Q: The target is a protein N-acetyltransferase of the RimJ/RimL family, from Actinomycetes.

Target sequence: MGEIHAESWRAAYAPFFAPEFFAEAVRRRRGRWRGVLAEDKGTAMLAASDGRPLAFSYFGSSPTRLESAEIFGFYGHPDGWGSGVANALVTASLHRIREKGFRRVHLWTLRDTPQSRRFYAKSGFVESGAARGHDFGDGNLIEQVEYELIFR

Starting minibinder: MPRRIEVKESEDDPEEALRLARAFARTVVRSALAAGRSVEDFLGPLSSSDELMELALEEVEEEES

This is the structural model for those sequences.
């Protein structure tokens, strides 16, 4: 059961990236993350199961949606699938976003990742209807769709 | 077997945010190395963000030096 989940994550991910693209993307972007995390007003959260870090989120004020937070990244390690760690992390992230005074939060996820889209839907997000192309630095545009949650 | 799930927050400290990101990336790198797979194969679905990818590749570089 756990091996099947790990293999499906790898299979779902492989079509979007070639290995040589990874190496070149890293060379172009080395150091960028340190600047973003060090300077930005964002908040990181980490969920661990029995001391092992298995999910990570980063969120802050949205640069594109007024009075909204944005989850800039939400990642789950395959060994944490089915463990409740991703659910704990999204719940804690949303609670913190609400505590900071935001009435709304949005995120972008890849159109062709149905597992992620189901996760956000189960977590209370709905599709806004917006879509965009995203360039990972190789000239290919990969479609993202927007999910949003309005607190009440 | 009971699980304990703990959530940590950077609490508006950018250095803590980086430490949390690196802790997650290290877990990914260790799993990829243990499975004999590339880090890219093991990242799982990314929501178009480059950030985890960059951190994971930094951890591979540190492990190999």
């Amino acid at each position: 059961m756990g091996e099947i989940h790990a293999e499906s994550w790898r299979a779902a991910y492989a079509p979007f990236f070639a290995p040589e693209f990874f190496a070149e993307a890293v060379r172009r972007r080395r150091g960028r993350w340190r600047g973003v995390l060090a300077e930005d007003k964002g908040t990181a959260m980490l969920a661990a199961s029995d001391g092992r870090p298995l999910a990570f989120s980063y969120f802050g004020s949205s640069p594109t949606r007024l009075e909204s937070a944005e989850i800039f990244g939400f990642y789950g390690h395959p060994d944490g699938w089915g463990s409740g760690v991703a659910n704990a992390l999204v719940t804690a992230s949303l609670h913190r976003i609400r505590e900071k005074g935001f009435r709304r939060v949005h995120l972008w996820t890849l159109r062709d990742t149905p597992q992620s889209r189901r996760f956000y839907a189960k977590s209370g997000f709905v599709e806004s209807g917006a879509a965009r192309g995203h360039d990972f630095g190789d000239g290919n545009l990969i479609e993202q769709v927007e999910y949003e949650l309005i607190f009440r | 077997m009971p699980r304990r799930i703990e959530v940590k927050e950077s609490e508006d400290d950018p250095e803590e945010a980086l430490r949390l990101a690196r802790a997650f990336a290290r877990t990914v790198v260790r799993s990829a190395l243990a499975a004999g797979r590339s880090v890219e194969d093991f990242l799982g679905p990314l929501s178009s963000s480059d950030e985890l990818m960059e951190l994971a590749l930094e951890e591979v570089e540190e492990e190999e030096s």

A: The structures and the direction of each binding change are computed predictions, and no measurement has confirmed them.

Q: What comes of glycine in place of Ala21, a residue of the binder's first helix that rests on the target's Phe56?

A: The predicted effect is neutral, so the start remains the incumbent. Glycine only grazes Phe56, suggesting that alanine's methyl group contributes little.

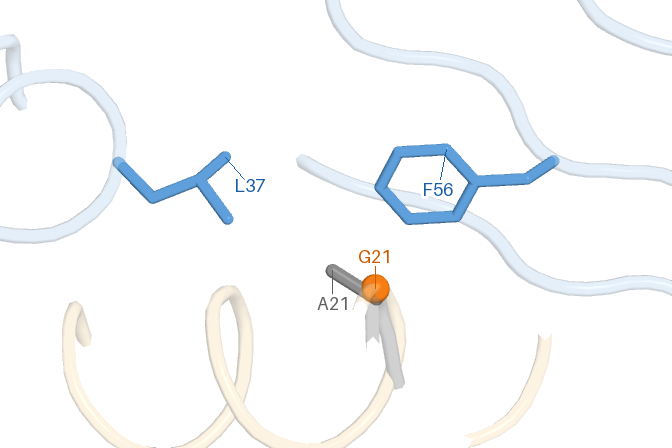
Glycine in place of Ala21 near the target's Leu37 and Phe56, with the old side chain gray, the new one orange and target residues blue. Only one of the repeated predictions is pictured each time, with dashes for its possible hydrogen bonds; the discussion ignores those that don't recur across predictions.

Q: The binder's Ser48, in a loop, brushes the target's Arg132, His134 and Gln144. What about proline in its place?

A: The predicted effect is strongly positive, and this becomes the incumbent. The binder resettles, with Pro48 against the target's Trp108. Binder Leu43 gains target Tyr75, while binder Leu46 gains target Phe74 and a backbone hydrogen bond to Thr109. Proline restricts the backbone, so it probably holds the loop in a shape that fits this aromatic surface.

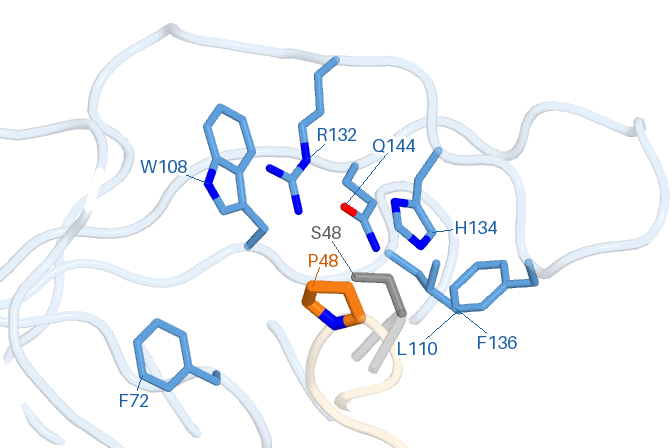
Proline in place of Ser48, with target residues including Trp108, Arg132, His134 and Gln144.

Q: And isoleucine in place of Val7, on the binder's strand, where valine touches the target's Ala47 and Ala92?

A: The predicted effect is negative, and Val7 stays. Isoleucine adds the target's Ala88 and Leu89, but binder Ile5 loses target Gly84 and binder Leu46 loses target Tyr120. The extra bulk may disturb the fit elsewhere, though the contacts leave the cause unclear.

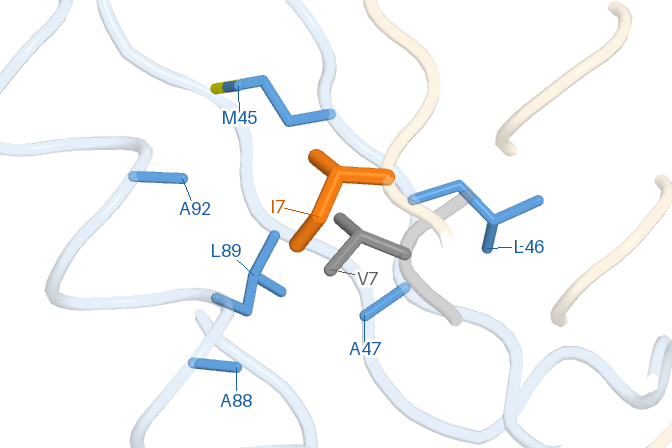
Isoleucine in place of Val7 beside the target's Ala47, Ala88, Leu89 and Ala92.

Q: Now take tyrosine in place of Ala21, phenylalanine in place of Leu46, proline in place of Leu55 and lysine in place of Glu58. On the target, Ala21 touches Phe56; the loop leucine meets Phe74, Ser116, Phe119 and Tyr120; and, from the second helix, Leu55 contacts Trp33 while Glu58 skims Arg29.

A: Together they have a large negative predicted effect and are dropped. Binder Phe46 moves toward the target's Gly76 and Trp81, losing leucine's backbone bonds to Phe74, Thr109 and Tyr120. Tyr21 adds target Trp33, and Pro55 and Lys58 reach target Val26. A displaced loop or a proline-strained helix could be responsible.

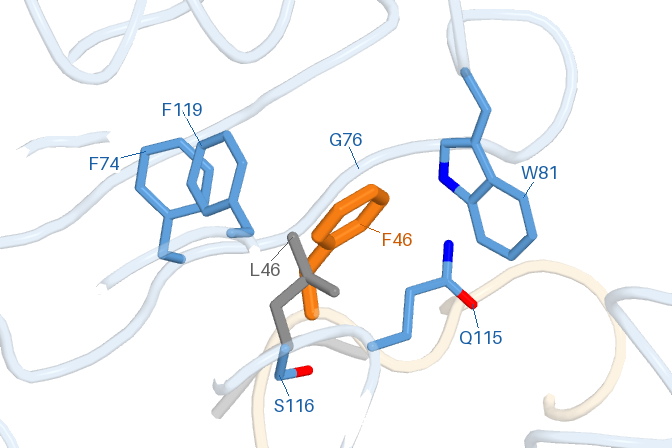
Phenylalanine in place of Leu46 near the target's Phe74, Gly76, Trp81 and Phe119, with the old binder overlaid on the new pose.

Q: What about isoleucine in place of Val7, proline in place of both Ser38 and Ser49, and arginine in place of Glu58? Val7 touches the target's Ala47 and Ala92. Of the loop serines, Ser38 has no lasting contact and Ser49 grazes target Tyr75 and Phe136. Glu58 skims target Arg29.

A: Here the predicted effect is positive, and all four edits enter the incumbent. Ile7 meets the target's Met45, Ala47 and Leu89, Arg58 reaches target Val26, and binder Pro45 gains target Trp81 and Gln115. The new prolines hardly touch the target but may stiffen the loop. No single edit earns the credit, and Ile7 alone was unfavorable.

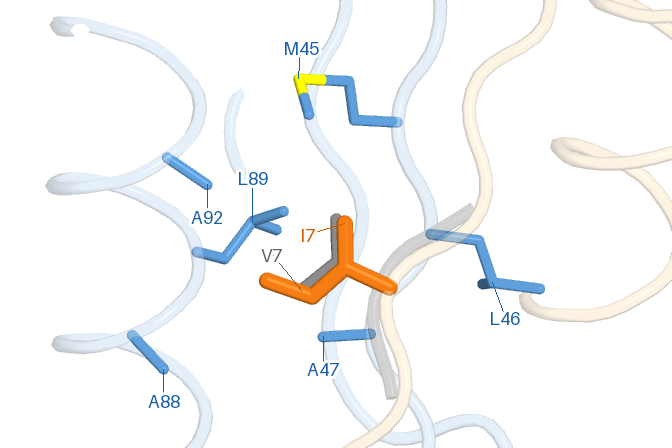
Isoleucine in place of Val7 among the target's Met45, Ala47, Leu89 and Ala92.

Q: Ile5, on the binder's strand, lies against the target's Val85 and Ala88. How does phenylalanine in its place fare?

A: It is predicted to be neutral, and Ile5 stays. The ring adds the target's Ser49, Ser83 and Gly84, but binder Arg4 loses its backbone bonds to target Asp50, perhaps cancelling the gain.

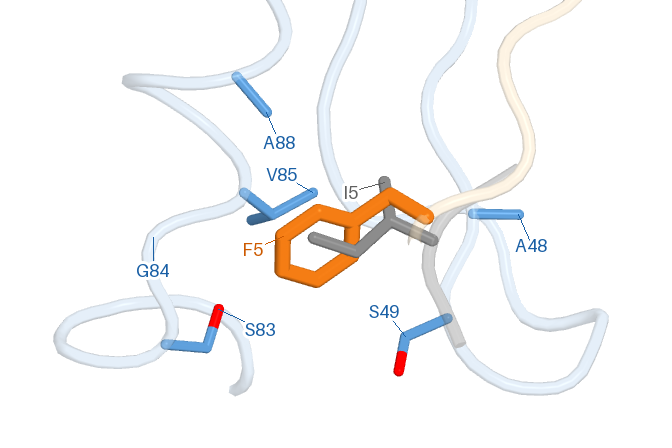
Phenylalanine in place of Ile5 by the target's Ser49, Ser83, Gly84, Val85 and Ala88.

Q: And proline in place of Glu9, which touches the target's Thr43 and Met45 and forms a salt bridge with its Arg96?

A: The predicted effect is neutral, leaving the incumbent as it is. Proline keeps only Met45. The bridge seems dispensable, although a new one between binder Asp41 and target Arg10 may compensate.

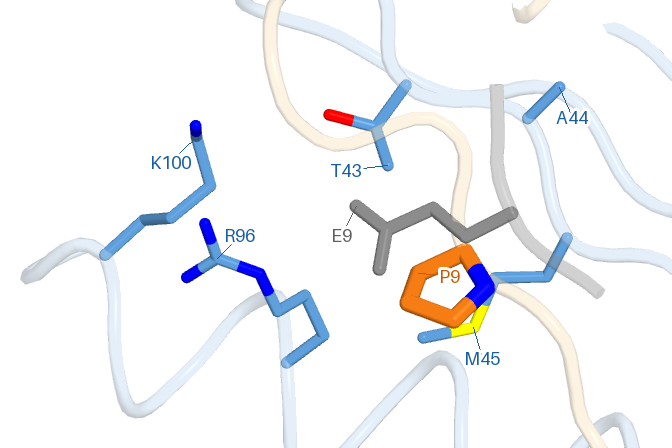
Proline in place of Glu9 near the target's Thr43, Met45 and Arg96.

Q: Consider aspartate in place of Leu46, asparagine in place of Met53, leucine in place of Glu59 and aspartate in place of Glu62. On the target, the leucine contacts Phe74, Ser116 and Phe119, Met53 contacts Phe56 and Tyr75, and Glu59 brushes Arg30. Glu62 has no regular partner.

A: The predicted effect is strongly negative, so none is kept. The binder shifts, and its Asp46 hydrogen-bonds to the target's Thr109 and Leu110 while leaving both phenylalanines. Asn53 trades its partners for target Phe17, and Leu59 finds target Trp9. Polar groups probably suit these aromatic patches poorly, though neither polar edit is isolated.

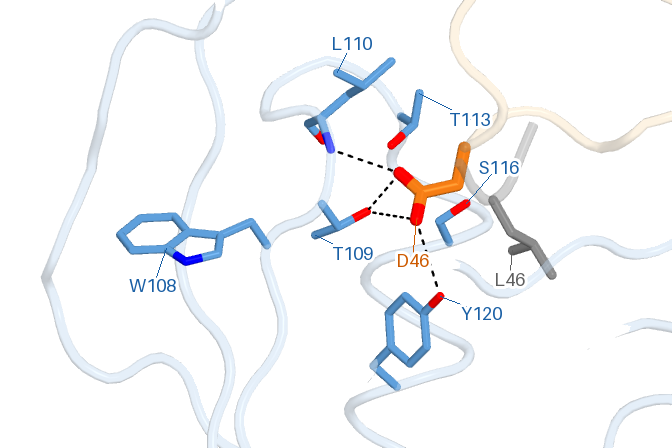
Aspartate in place of Leu46 near the target's Thr109, Leu110 and Ser116, with the old binder overlaid on the new pose.

Q: Glu51, in the binder's second helix, forms a salt bridge with the target's Arg32. What does histidine in its place do?

A: The prediction is essentially unchanged, and Glu51 stays. Histidine leans on the target's Trp33, which binder Leu52 leaves. This looks like an even exchange of contacts.

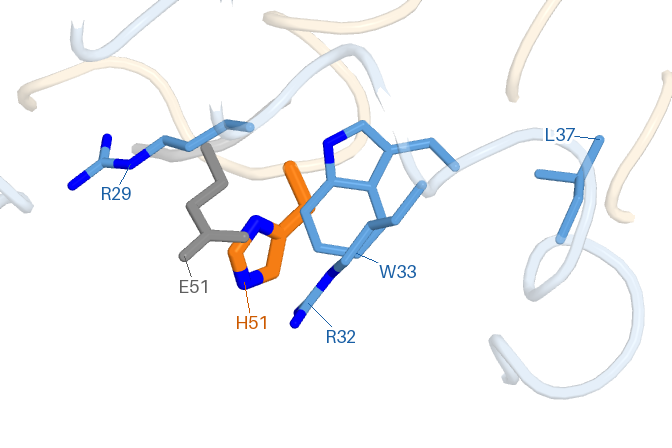
Histidine in place of Glu51 beside the target's Arg32 and Trp33.

Q: Next come phenylalanine in place of Arg4, tryptophan in place of Ala17, valine in place of Phe42 and lysine in place of Glu62. Arg4 bonds through its backbone to the target's Asp50, Ala17 grazes target Ala44 and Phe56, the loop's Phe42 covers target His77 and Pro78, and Glu62 is unpartnered.

A: This design has a large negative predicted effect and is set aside. Phe4 keeps the backbone bonds. Trp17 presses against the target's Trp33, Thr43, Ala44 and Tyr58, while Val42 loses Pro78. The binder moves, breaking the backbone bond from its Leu43 to target Gly76. Either crowding by tryptophan or a loosened loop is plausible.

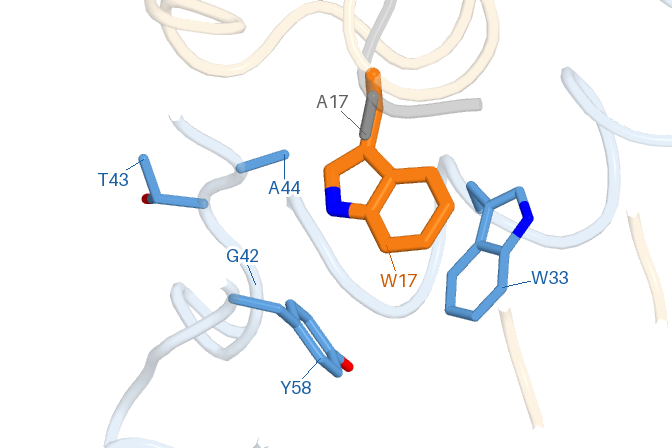
Tryptophan in place of Ala17 among the target's Trp33, Thr43, Ala44 and Tyr58, with the old binder overlaid on the new pose.

Q: What about aspartate in place of Ile7, arginine in place of Glu11, lysine in place of Glu51 and phenylalanine in place of Glu54? On the target, Ile7 touches Met45, Ala47 and Leu89, Glu11's backbone bonds to Thr43, and Glu51 and Glu54 bridge to Arg32 and Arg29.

A: The predicted effect is negative, and the incumbent stands. Asp7 and Arg11 make backbone bonds to the target's Ala48 and Ala44, suggesting a slipped strand pairing. Both salt bridges go, with Lys51 meeting target Trp33 and Phe54 meeting target Phe22, Ala25, Val26 and Arg29. Losing Ile7's hydrophobic contacts may contribute.

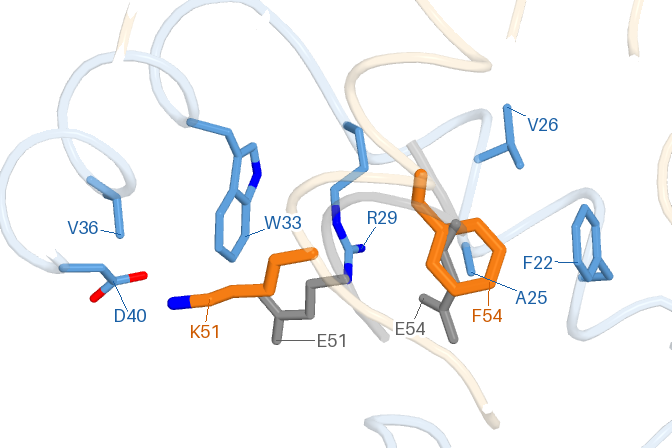
Phenylalanine in place of Glu54 and lysine in place of Glu51, near the target's Phe22, Val26, Arg29 and Trp33.

Q: And methionine in place of Arg58, which rests on the target's Val26?

A: Its predicted effect is neutral, and Arg58 remains. Methionine also reaches Val26, so the positive charge appears unnecessary.

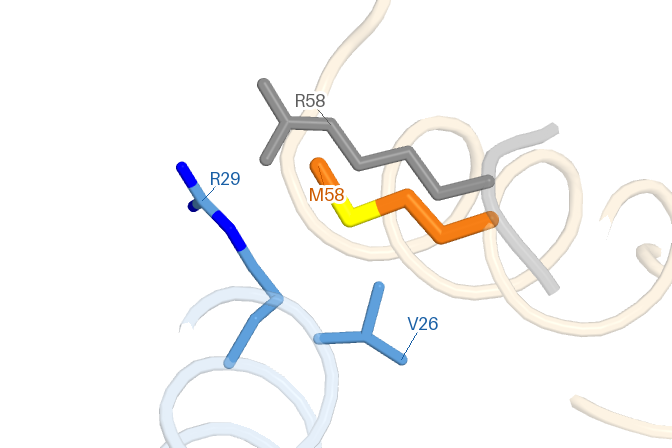
Methionine in place of Arg58 by the target's Val26 and Arg29.

Q: Leu20, in the binder's first helix, sits against the target's Ala44 and Leu46. What happens with arginine in its place?

A: The predicted effect is strongly negative, so Leu20 is kept. Arginine contacts the target's Leu46 and Phe56, the binder is displaced, and its Ser10 and Asp12 lose target Ala44 and Lys100, respectively. A long, charged side chain probably cannot settle on this nonpolar patch without disturbing the end of the binder's strand.

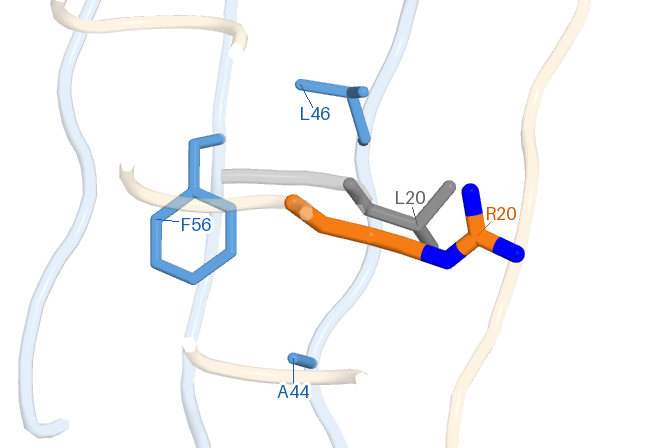
Arginine in place of Leu20 beside the target's Ala44, Leu46 and Phe56.

Q: How about histidine in place of Leu55, which touches the target's Arg30 and Trp33?

A: The predicted effect is negligible, and Leu55 stays. Histidine keeps Trp33, which may be all this position needs.

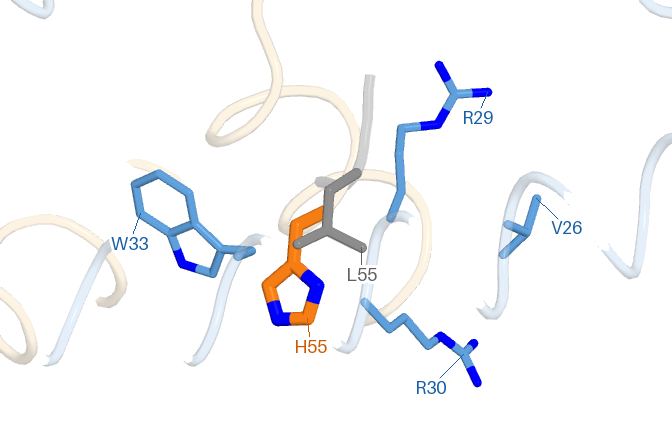
Histidine in place of Leu55 near the target's Arg30 and Trp33.

Q: Take glutamate in place of Arg19, proline in place of Phe42, valine in place of Pro45 and proline in place of Leu46. Arg19 has no stable contact. On the target, Phe42 meets His77 and Pro78, Pro45 meets Trp81 and Gln115, and the leucine meets Phe74, Ser116 and Phe119.

A: The predicted effect is negative by a wide margin, and the edits are discarded. The loop relocates: Pro42 reaches the target's Trp81 and Ser116, Val45 reaches its Phe136, and Pro46, like Glu19, holds no contact. Binder Leu43 and Gly44 lose their backbone bonds to target Gly76. Proline's value evidently depends on position, perhaps because it fixes a backbone shape and cannot donate a hydrogen bond.

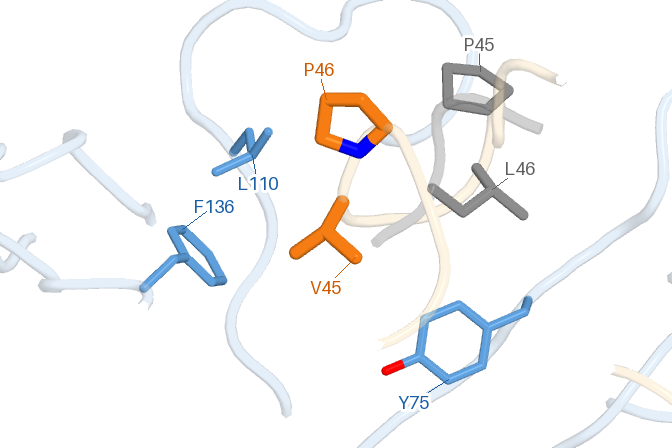
Proline in place of Leu46 and valine in place of Pro45 near the target's Tyr75, Leu110 and Phe136, with the old binder overlaid on the new pose.

Q: And phenylalanine in place of Glu6, methionine in place of Ala21, asparagine in place of Val28 and histidine in place of Phe42? On the target, Glu6 pairs its backbone with Ala48, Ala21 touches Phe56, Val28 skims His77, and Phe42 covers His77 and Pro78.

A: The incumbent stays, because the predicted effect is strongly negative. Phe6 and Asn28 keep the old contacts, and Met21 adds the target's Trp33 and Leu37. His42 drifts toward target Trp9 and Arg10, and the repositioned binder again loses its bonds to target Gly76. That loss accompanies every replacement of Phe42, suggesting an anchoring role, though other edits are always present.

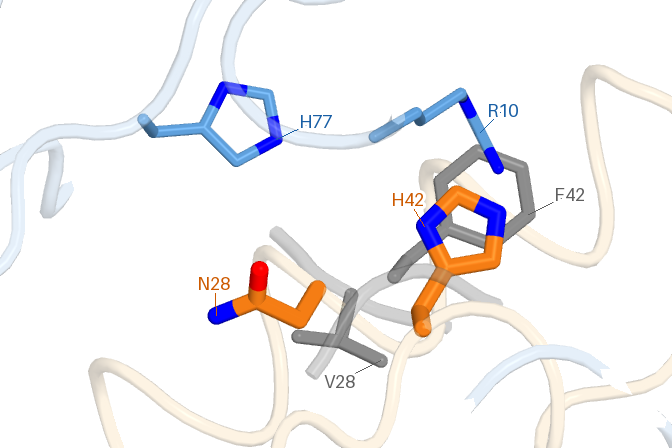
Histidine in place of Phe42 and asparagine in place of Val28 near the target's Arg10 and His77, with the old binder overlaid on the new pose.

Q: Which design is best overall?

A: It is the incumbent carrying Ile7, Pro38, Pro48, Pro49 and Arg58. Its interface is confidently modelled, and the predicted effect relative to the start is strongly positive.

Its sequence: MPRRIEIKESEDDPEEALRLARAFARTVVRSALAAGRPVEDFLGPLSPPDELMELALREVEEEES

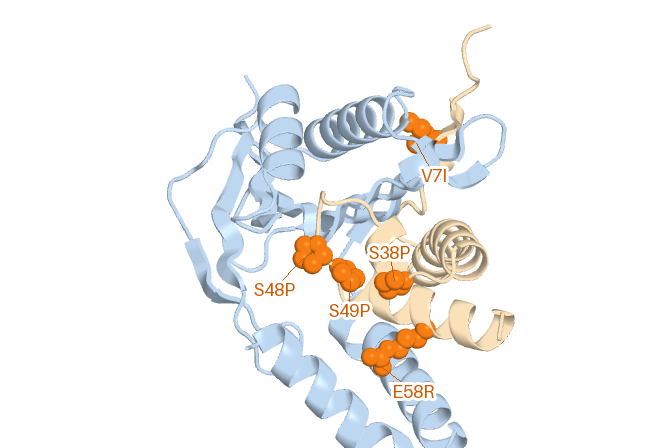
The final complex, with the target pale blue, the binder pale orange and side chains that differ from the start as orange spheres.

Q: What does this target want from a binder?

A: The predictions favor a strand paired with the target's Ala44 to Ala48, with a hydrophobic side chain at binder position 7, and a well-shaped loop along the target's Phe74 to Gly76. Single edits give the clearest support to proline at binder position 48 and to nonpolar Leu20. Combined edits suggest keeping binder Phe42 over target His77 and Pro78, and binder Leu46 against target Phe74 and Phe119. Binder Phe24, Leu52 and Met53 cover the aromatic surface around target Phe56, though none is tested alone.

Binder positions 5, 9, 51, 55 and 58 tolerate some change, and the salt bridges from 9 and 51 each seem optional. The predictions disfavor arginine at 20 and, less certainly, aspartate at 7 or 46, bulky side chains at 17 or 21, and edits that pull the loop off the target's backbone.